Student: The target is a CYTH domain-containing protein from Candidatus Shapirobacteria.

Its sequence is: MTEIEIRGKIAMADFERLVKLLSSEGRLVDHYHRLSVDLSPGFDKKTRTWKNPSGLDIRVKKSDGKEKITIKIGGFQDRKRKEVEVELVTGRLLEALDLLEALGYPNGMIYYWESWEYSFRGVEIKLSKYTDDYFTFEIESKESLEVEKIAKELNLTPYSEKEYREVINRENQNIHQIYRRGTVEKMLEESF

The starting minibinder is: MSEAEDLRERMIELLLKLFRRIANGDSIDDLSDEIREFRRIQPAFRQSQDSSSDDDRDAFDDDR

Predicted structure:
């Protein structure tokens, strides 16, 4: 069965209210900090978007203490998209970035956020903090009616279908940072 | 078609080799031959890709 997910933006007051509510009436399942560096080819610094005819998706990620590289390569004819993960040994994230630059992938975006995942009334709810003033929610379930019902009960407004693409662009412009190795190095020192 | 599949598999093999070696602690300086080979085949691979799924990237992937 395919899971259904909605997401939206929430104000700080709603974030604080939801943390209290979900902690008392739900169950905290996970809490983590995540850094993701997307160096997929075809990045345009001006628009902060990707045109990538190769179908190559290359990201270097850190979630708390675990670091990995993920590579996704688009399908060809009857072949499905291939996905590969390589776990890094002890503090090799910056070296993986250096390798990607040497391979010709020096451009992209840095993503950083903190997430709290809750189980609540049969759905999964994730609250994410990107900055002191930018928070999001995600609600996920097997059934779309459960997702909509819970969003309404929690007084949450999901993005419309039209908004989804616009939100990605706005976040890349206003919340996330263009890749620079030095920026990642500083984030690793300060946030991990 | 078969050329594109060969280039795709070649690139996958090189990427995996390079990242596994970095992941296991090897120095980039020891990988210069492999990096040079990757950069040599990269333009032909990009030309062999026809209308790949670049517009279908998962922007809200959990691991973004």

Tutor: Every structure and binding effect we discuss is a computational prediction, not a measurement.

Student: What happens in round 1, with E5Q and I22F?

Tutor: The pair is superior by the score and becomes the running best. In the binder's first helix, Ile22 lies against the target's Glu95, Ala96 and Leu99, with a backbone hydrogen bond to Arg92. Phe22 keeps all this and also packs against the target's Leu88 and Arg92. The pose shifts, costing the binder's Leu18 and Ala23 some contacts. Binder position 5 has no steady partner before or after, so the larger ring probably supplies the gain, though neither mutation is tested alone.

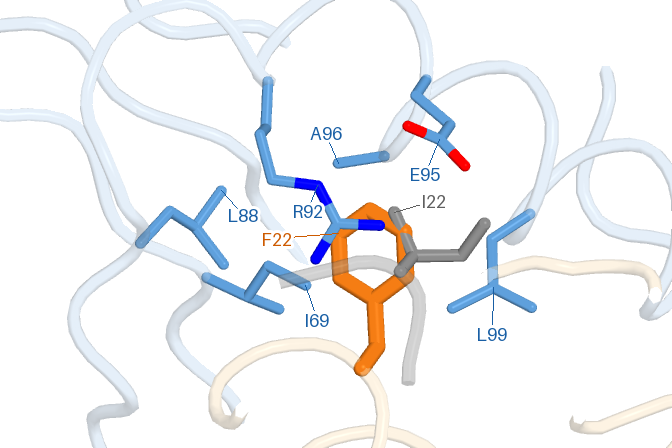
I22F, with the old side chain gray, the new one orange, and target residues including Leu88, Arg92, Ala96 and Leu99 blue. Here and below, any dashes link polar atoms that lie close in one sampled model; the text counts only contacts that most of the models share.

Student: Round 2 adds R20E and R39Y. How do they fare?

Tutor: By the score they are inferior to the running best, so both are dropped. In the binder's second helix, Arg39 hydrogen-bonds to the backbone of the target's Ala102. Tyr39 rests on target residues Ala102 to Gly104 without that bond, which may explain the loss. However, binder position 20, grazing the target's Val86, also reverses charge, and the binder's Ile28 leaves the target's Glu95.

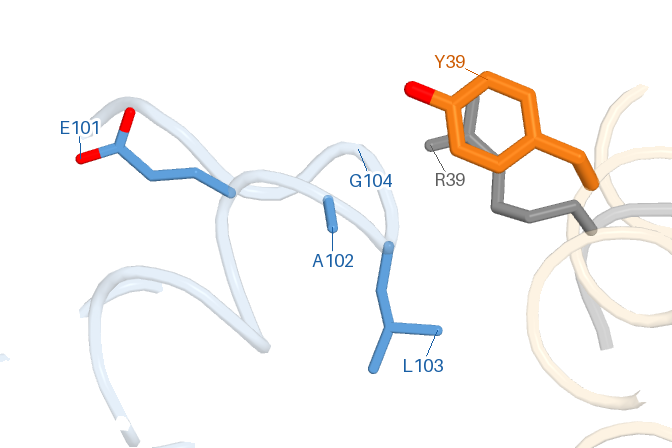
R39Y beside the target's Glu101, Ala102, Leu103 and Gly104.

Student: And F19Y with D63V in round 3?

Tutor: They score about the same, and the running best stands. Phe19, in the binder's first helix, sits among the target's hydrophobic Ile58, Ile69, Ile71, Leu99 and Leu100. Tyr19 trades Ile58 and Leu99 for Thr70 and Val86, so the patch seems to accept either ring. In the binder's tail, the loop after the second helix, Val63 gives up a salt bridge to the target's Lys72 but also removes a negative charge near its Glu83 and Glu85.

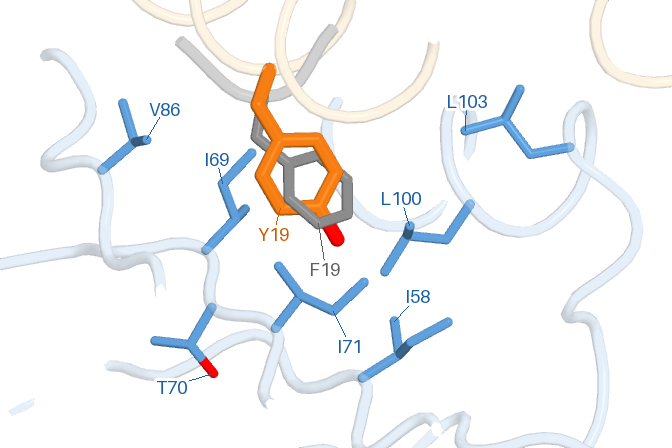
F19Y among target residues including Ile69, Ile71, Val86 and Leu100.

Student: What do D61E and R64Q do in round 4?

Tutor: The score hardly moves, so neither is kept. The binder's Asp61 forms salt bridges with the target's Arg59 and Lys72, and the backbone of its Arg64 bonds to the target's Arg34. Neither replacement has a steady contact. Both original residues also sit near like charges, which may offset their attractions.

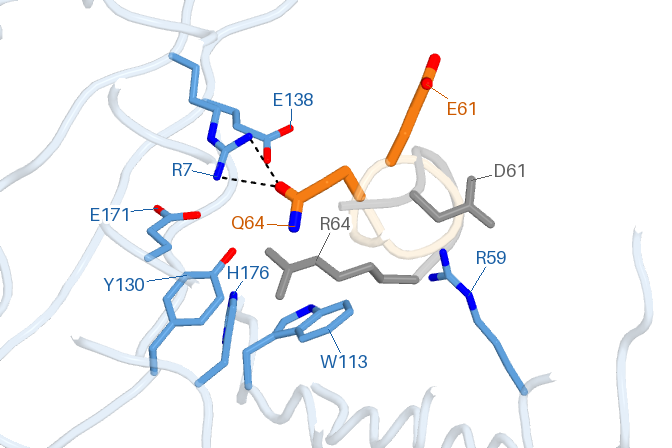
D61E and R64Q with target residues including Arg7, Arg59 and Trp113.

Student: Round 5 brings F22A and F45Y. What is the result?

Tutor: This design is far inferior by the score and is discarded. The binder's Ala22 only brushes the target's Leu99, losing the ring's broad packing and the backbone bond to the target's Arg92. In the second helix, the binder's Tyr45 hydrogen-bonds to the backbone of the target's Ser54, where Phe45 simply packs. The mutations come together, but alongside round 1 this suggests that position 22 needs hydrophobic bulk that a methyl group cannot supply.

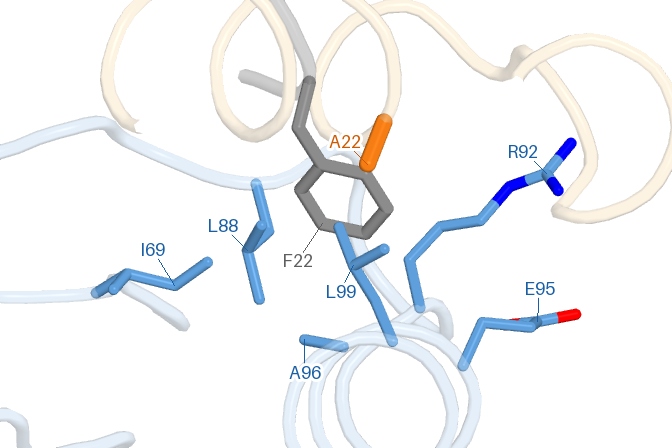
F22A with target residues including Leu88, Arg92, Glu95 and Leu99.

Student: How about F19V and D61E in round 6?

Tutor: They are roughly level with the running best, which stays. The binder's Val19 still reaches the target's Ile69 and Ile71 and adds Val86, while losing Ile58, Leu99 and Leu100. A smaller hydrophobic residue apparently suffices here. The binder's Glu61 again lacks the salt bridges of Asp61.

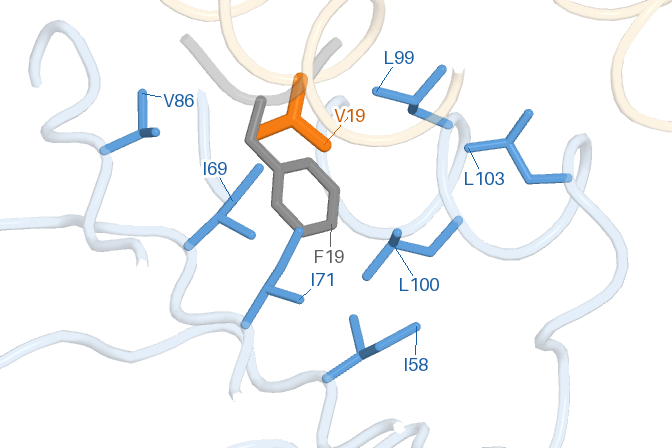
F19V among target residues including Ile58, Ile69, Ile71 and Val86.

Student: What comes of R8W and D55W in round 7?

Tutor: There is no real change in score, and neither carries forward. Trp8, in the binder's first helix, settles against the target's Ser54 and Ile73, which Arg8 only skims. In the tail, Trp55 rests on the target's Gly55, whereas Asp55 just grazes its Pro53. The contacts don't explain why this added packing brings no gain.

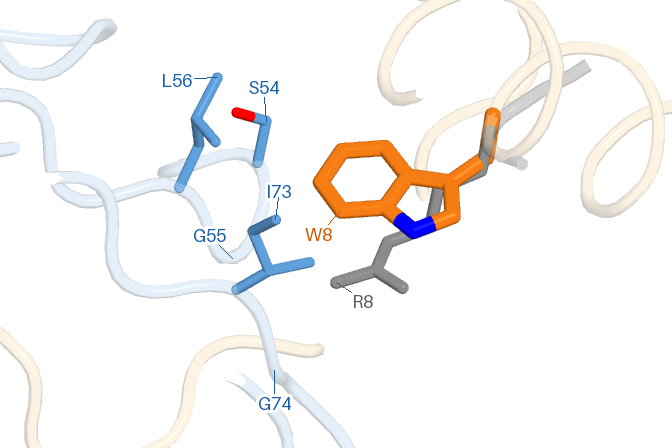
R8W near the target's Ser54, Gly55, Leu56, Ile73 and Gly74.

Student: Round 8 tries L18T and R64M. Where does that land?

Tutor: About even by the score, so the running best holds. In the binder's first helix, Leu18 contacts the target's Leu103, while Thr18 contacts its Leu99 instead, perhaps exchanging one small hydrophobic contact for another. The binder's Met64 has no steady partner, losing both the backbone bond to the target's Arg34 and the like charge near its Arg7.

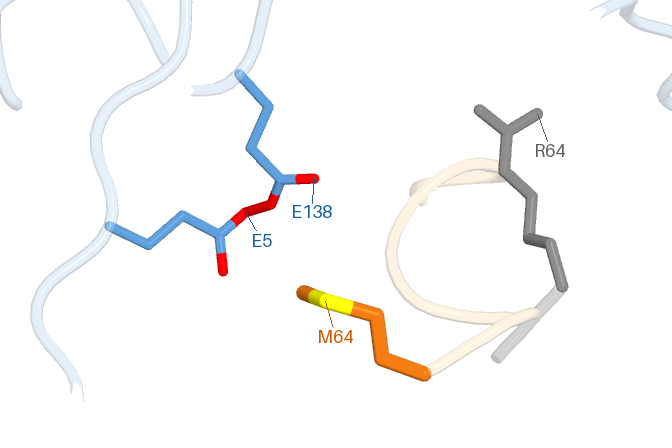
R64M near the target's Glu5 and Glu138, with the old binder overlaid on the new pose.

Student: And L31Y with Q42E in round 9?

Tutor: That pair is inferior by the score and is set aside. Both lie in the binder's second helix, where position 31 only grazes the target's Leu99 either way. Gln42 hydrogen-bonds to the backbone of the target's Leu103, whereas Glu42 bonds to and packs against its Tyr105. Charged glutamate cannot donate a hydrogen bond to a backbone carbonyl, which may matter. The pose also shifts, adding packing elsewhere but separating the binder's Asp26 and Ile28 from the target's Arg92 and Glu95, so the cause is uncertain.

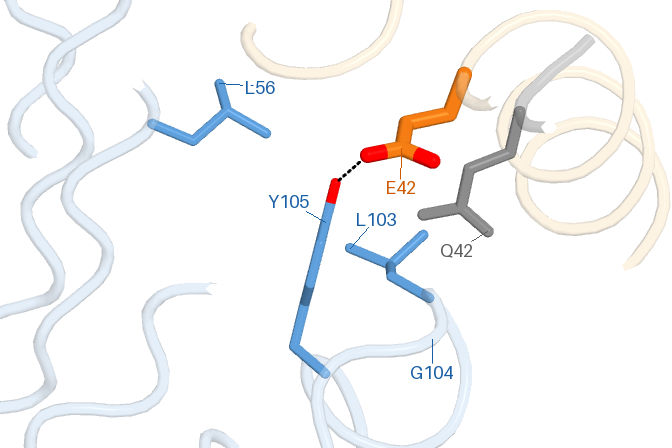
Q42E with the target's Leu56, Leu103, Gly104 and Tyr105.

Student: What about R57Q and A59R in round 10?

Tutor: The score is much the same, and neither is adopted. In the binder's tail, Arg57 forms salt bridges with the target's Asp38 and Asp57 and a hydrogen bond with its Ser40. Gln57 loses these, but the binder's new Arg59 picks up the same partners, while shedding Ala59's backbone bonds. One arginine seems to substitute for the other.

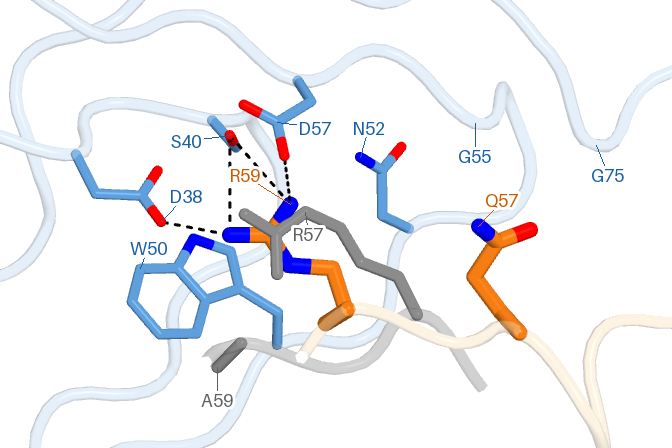
A59R and R57Q with target residues including Asp38, Ser40, Trp50 and Asp57.

Student: How does round 11 go, with L15I and D56V?

Tutor: It is a near tie, leaving the running best in place. In the binder's first helix, either residue at position 15 lies against the target's Ile71. In the tail, Val56 packs against the target's Arg165 and Ile168, where Asp56 has only a glancing contact. The binder's Phe19 meanwhile loses the target's Leu99, so gains and losses may cancel.

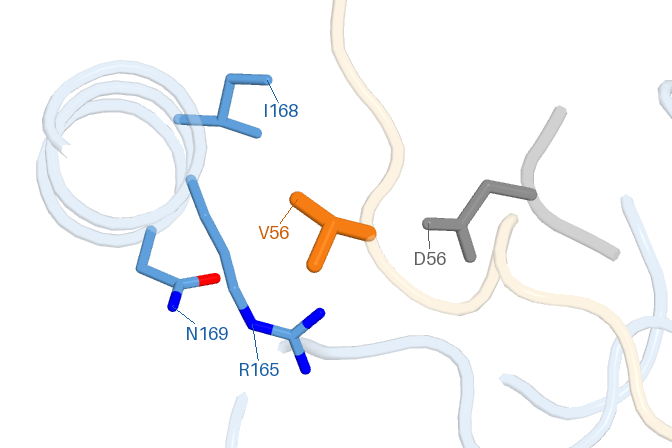
D56V by the target's Arg165, Ile168 and Asn169, with the old binder overlaid on the new pose.

Student: Round 12 pairs F45W with D63G. What follows?

Tutor: The result is comparable by the score, and both are left behind. The ring at binder position 45 moves from the target's Ser54 to its Leu56. Gly63, like valine earlier, loses the salt bridge to the target's Lys72 along with the nearby repulsion, suggesting that the binder's Asp63 offers little net benefit.

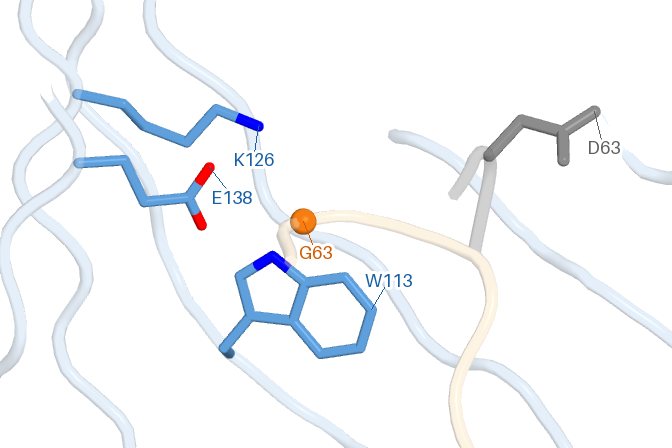
D63G near the target's Trp113, Lys126 and Glu138, with the old binder superimposed on the new pose.

Student: And L15M with D61E in round 13?

Tutor: They are neither superior nor inferior by the score, so nothing changes. The binder's Met15 keeps the target's Ile71 and also reaches its Leu56. Glu61 retains a salt bridge to the target's Lys72, while the binder's Arg57 loses its own bridges. The tail's charge pairings appear to rearrange at little cost.

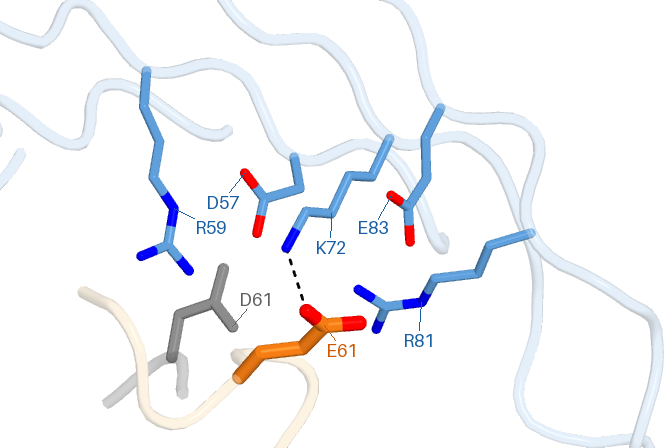
D61E with the target's Asp57, Arg59, Lys72, Arg81 and Glu83.

Student: What do D55Q and F60Q give in round 14?

Tutor: A similar score, and the running best remains. The binder's Gln55 bonds to the backbone of the target's Asn52. Gln60 exchanges Phe60's contact with the target's Arg7 for packing on Trp113 and hydrogen bonds to Lys126, Ser128 and Tyr130. Polar groups must shed water to form such bonds, which could be why predicted binding does not improve.

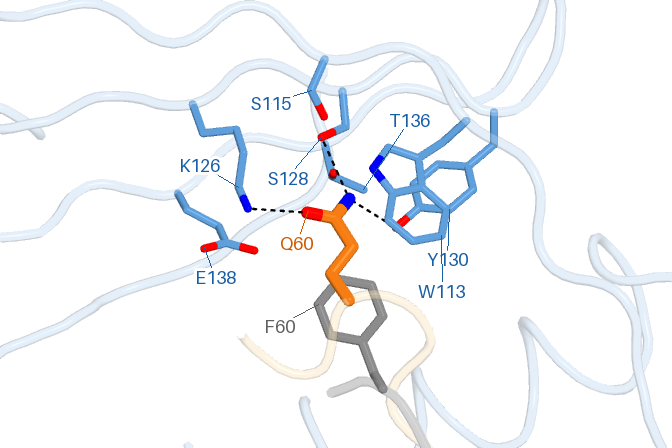
F60Q with target residues including Trp113, Lys126, Ser128 and Tyr130, the old binder overlaid on the new pose.

Student: Round 15 has I28V and R64K. How do they compare?

Tutor: They roughly match the running best and are not kept. In the binder's second helix, Val28 preserves Ile28's packing on the target's Glu95, Asp98 and Leu99 and adds a backbone bond to Glu95, so the extra carbon seems dispensable. The binder's Lys64 loses the backbone bond to the target's Arg34 and merely brushes it.

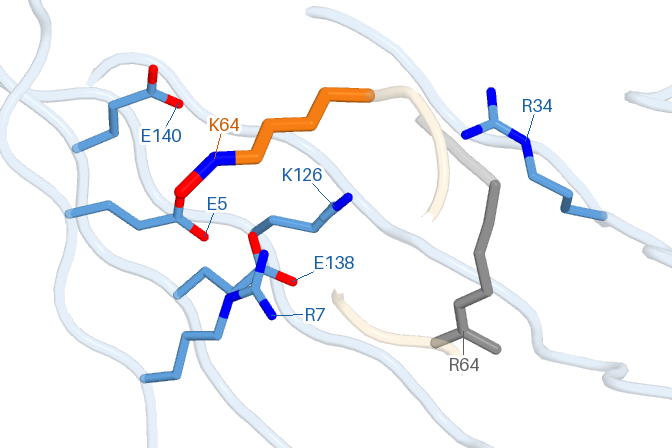
R64K near target residues including Arg7, Arg34 and Glu140, with the old binder superimposed on the new pose.

Student: What happens with L18I and R57F in round 16?

Tutor: The design is superior by the score, and both mutations enter the running best. The binder's Ile18 touches the target's Leu99 as well as Leu103. Phe57 packs against the target's Asp57, giving up arginine's salt bridges but also its repulsion with the target's Arg59. Fuller hydrophobic coverage, relief of that repulsion, or both could help, and no variant separates them.

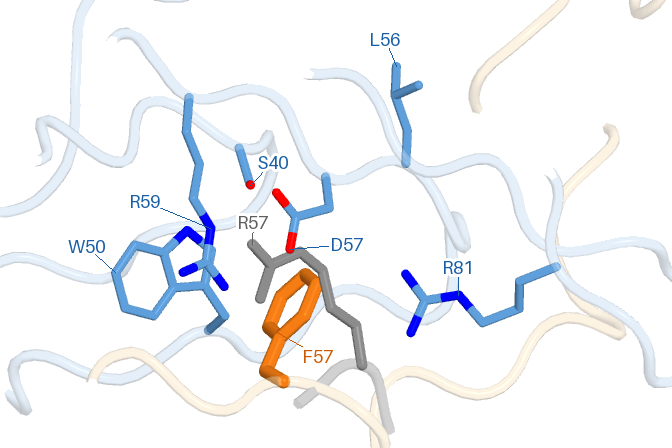
R57F with target residues including Trp50, Asp57 and Arg59, the old binder overlaid on the new pose.

Student: And F19V with D62F in round 17?

Tutor: They score on a par with the new running best, which is retained. The binder's Val19 again contacts the target's Ile69, Ile71 and Val86. As the pose shifts, the binder's Leu15 and Leu16 close on Ile71, possibly compensating for the missing ring. Phe62 removes a negative charge near the target's Glu83 and meets its Ile168, while the binder's Phe57 loses its contact.

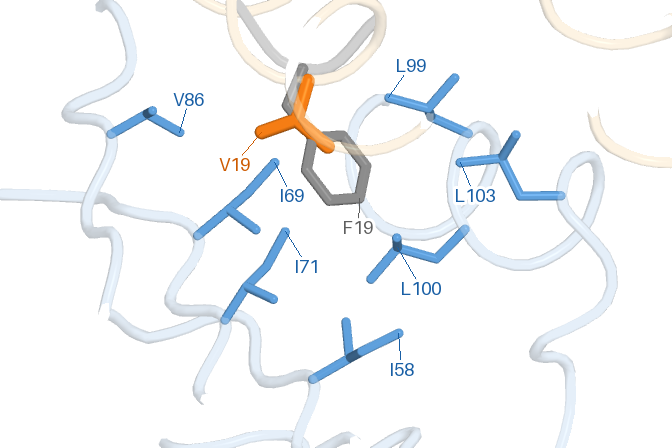
F19V amid target residues including Ile69, Ile71, Val86 and Leu103.

Student: How do I35V and Q49R fare in round 18?

Tutor: The score is essentially unchanged, so neither is taken up. In the binder's second helix, Val35 keeps the target's Ala102 and Leu103 but no longer reaches Leu99. In the tail, Arg49 has no steady partner, whereas Gln49 rests on the target's Ser54. Both lost contacts appear minor.

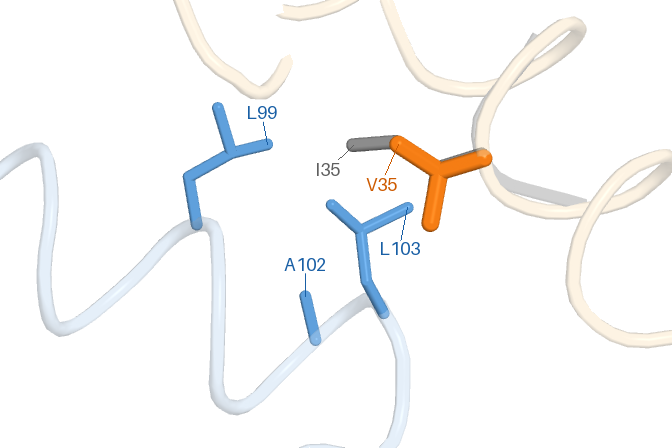
I35V beside the target's Leu99, Ala102 and Leu103.

Student: Which design is best overall?

Tutor: The one from round 16, carrying E5Q, L18I, I22F and R57F. It is superior to the start by the score, and its interface is predicted with confidence.

Its sequence is: MSEAQDLRERMIELLLKIFRRFANGDSIDDLSDEIREFRRIQPAFRQSQDSSSDDDFDAFDDDR

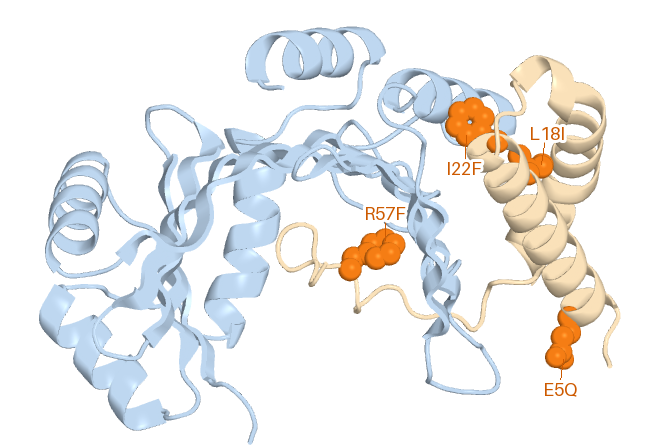
The whole final complex, with the target pale blue, the binder pale orange and the side chains that differ from the start as orange spheres.

Student: So what does this target want from a binder?

Tutor: The predictions favor hydrophobic coverage of the target's helix from Glu95 to Leu103 and the neighboring strand residues Ile69 and Ile71. The binder's first helix supplies Ile18, Phe19 and Phe22, and its second adds Ile28, Ile35 and Phe38. Position 22 shows the clearest preference, for a large aromatic side chain. Position 19 accepts tyrosine or valine, and positions 28 and 35 accept valine.

The predictions also favor keeping the binder's Arg39 and Gln42, hydrogen-bond donors that meet the backbone at the end of that target helix. They argue against alanine at 22, and less strongly against tyrosine at 39 or glutamate at 42, though each inference rests on paired mutations. In the tail, Phe57 belongs to a favored pair, but otherwise added contacts and rearranged charges there do little for predicted binding.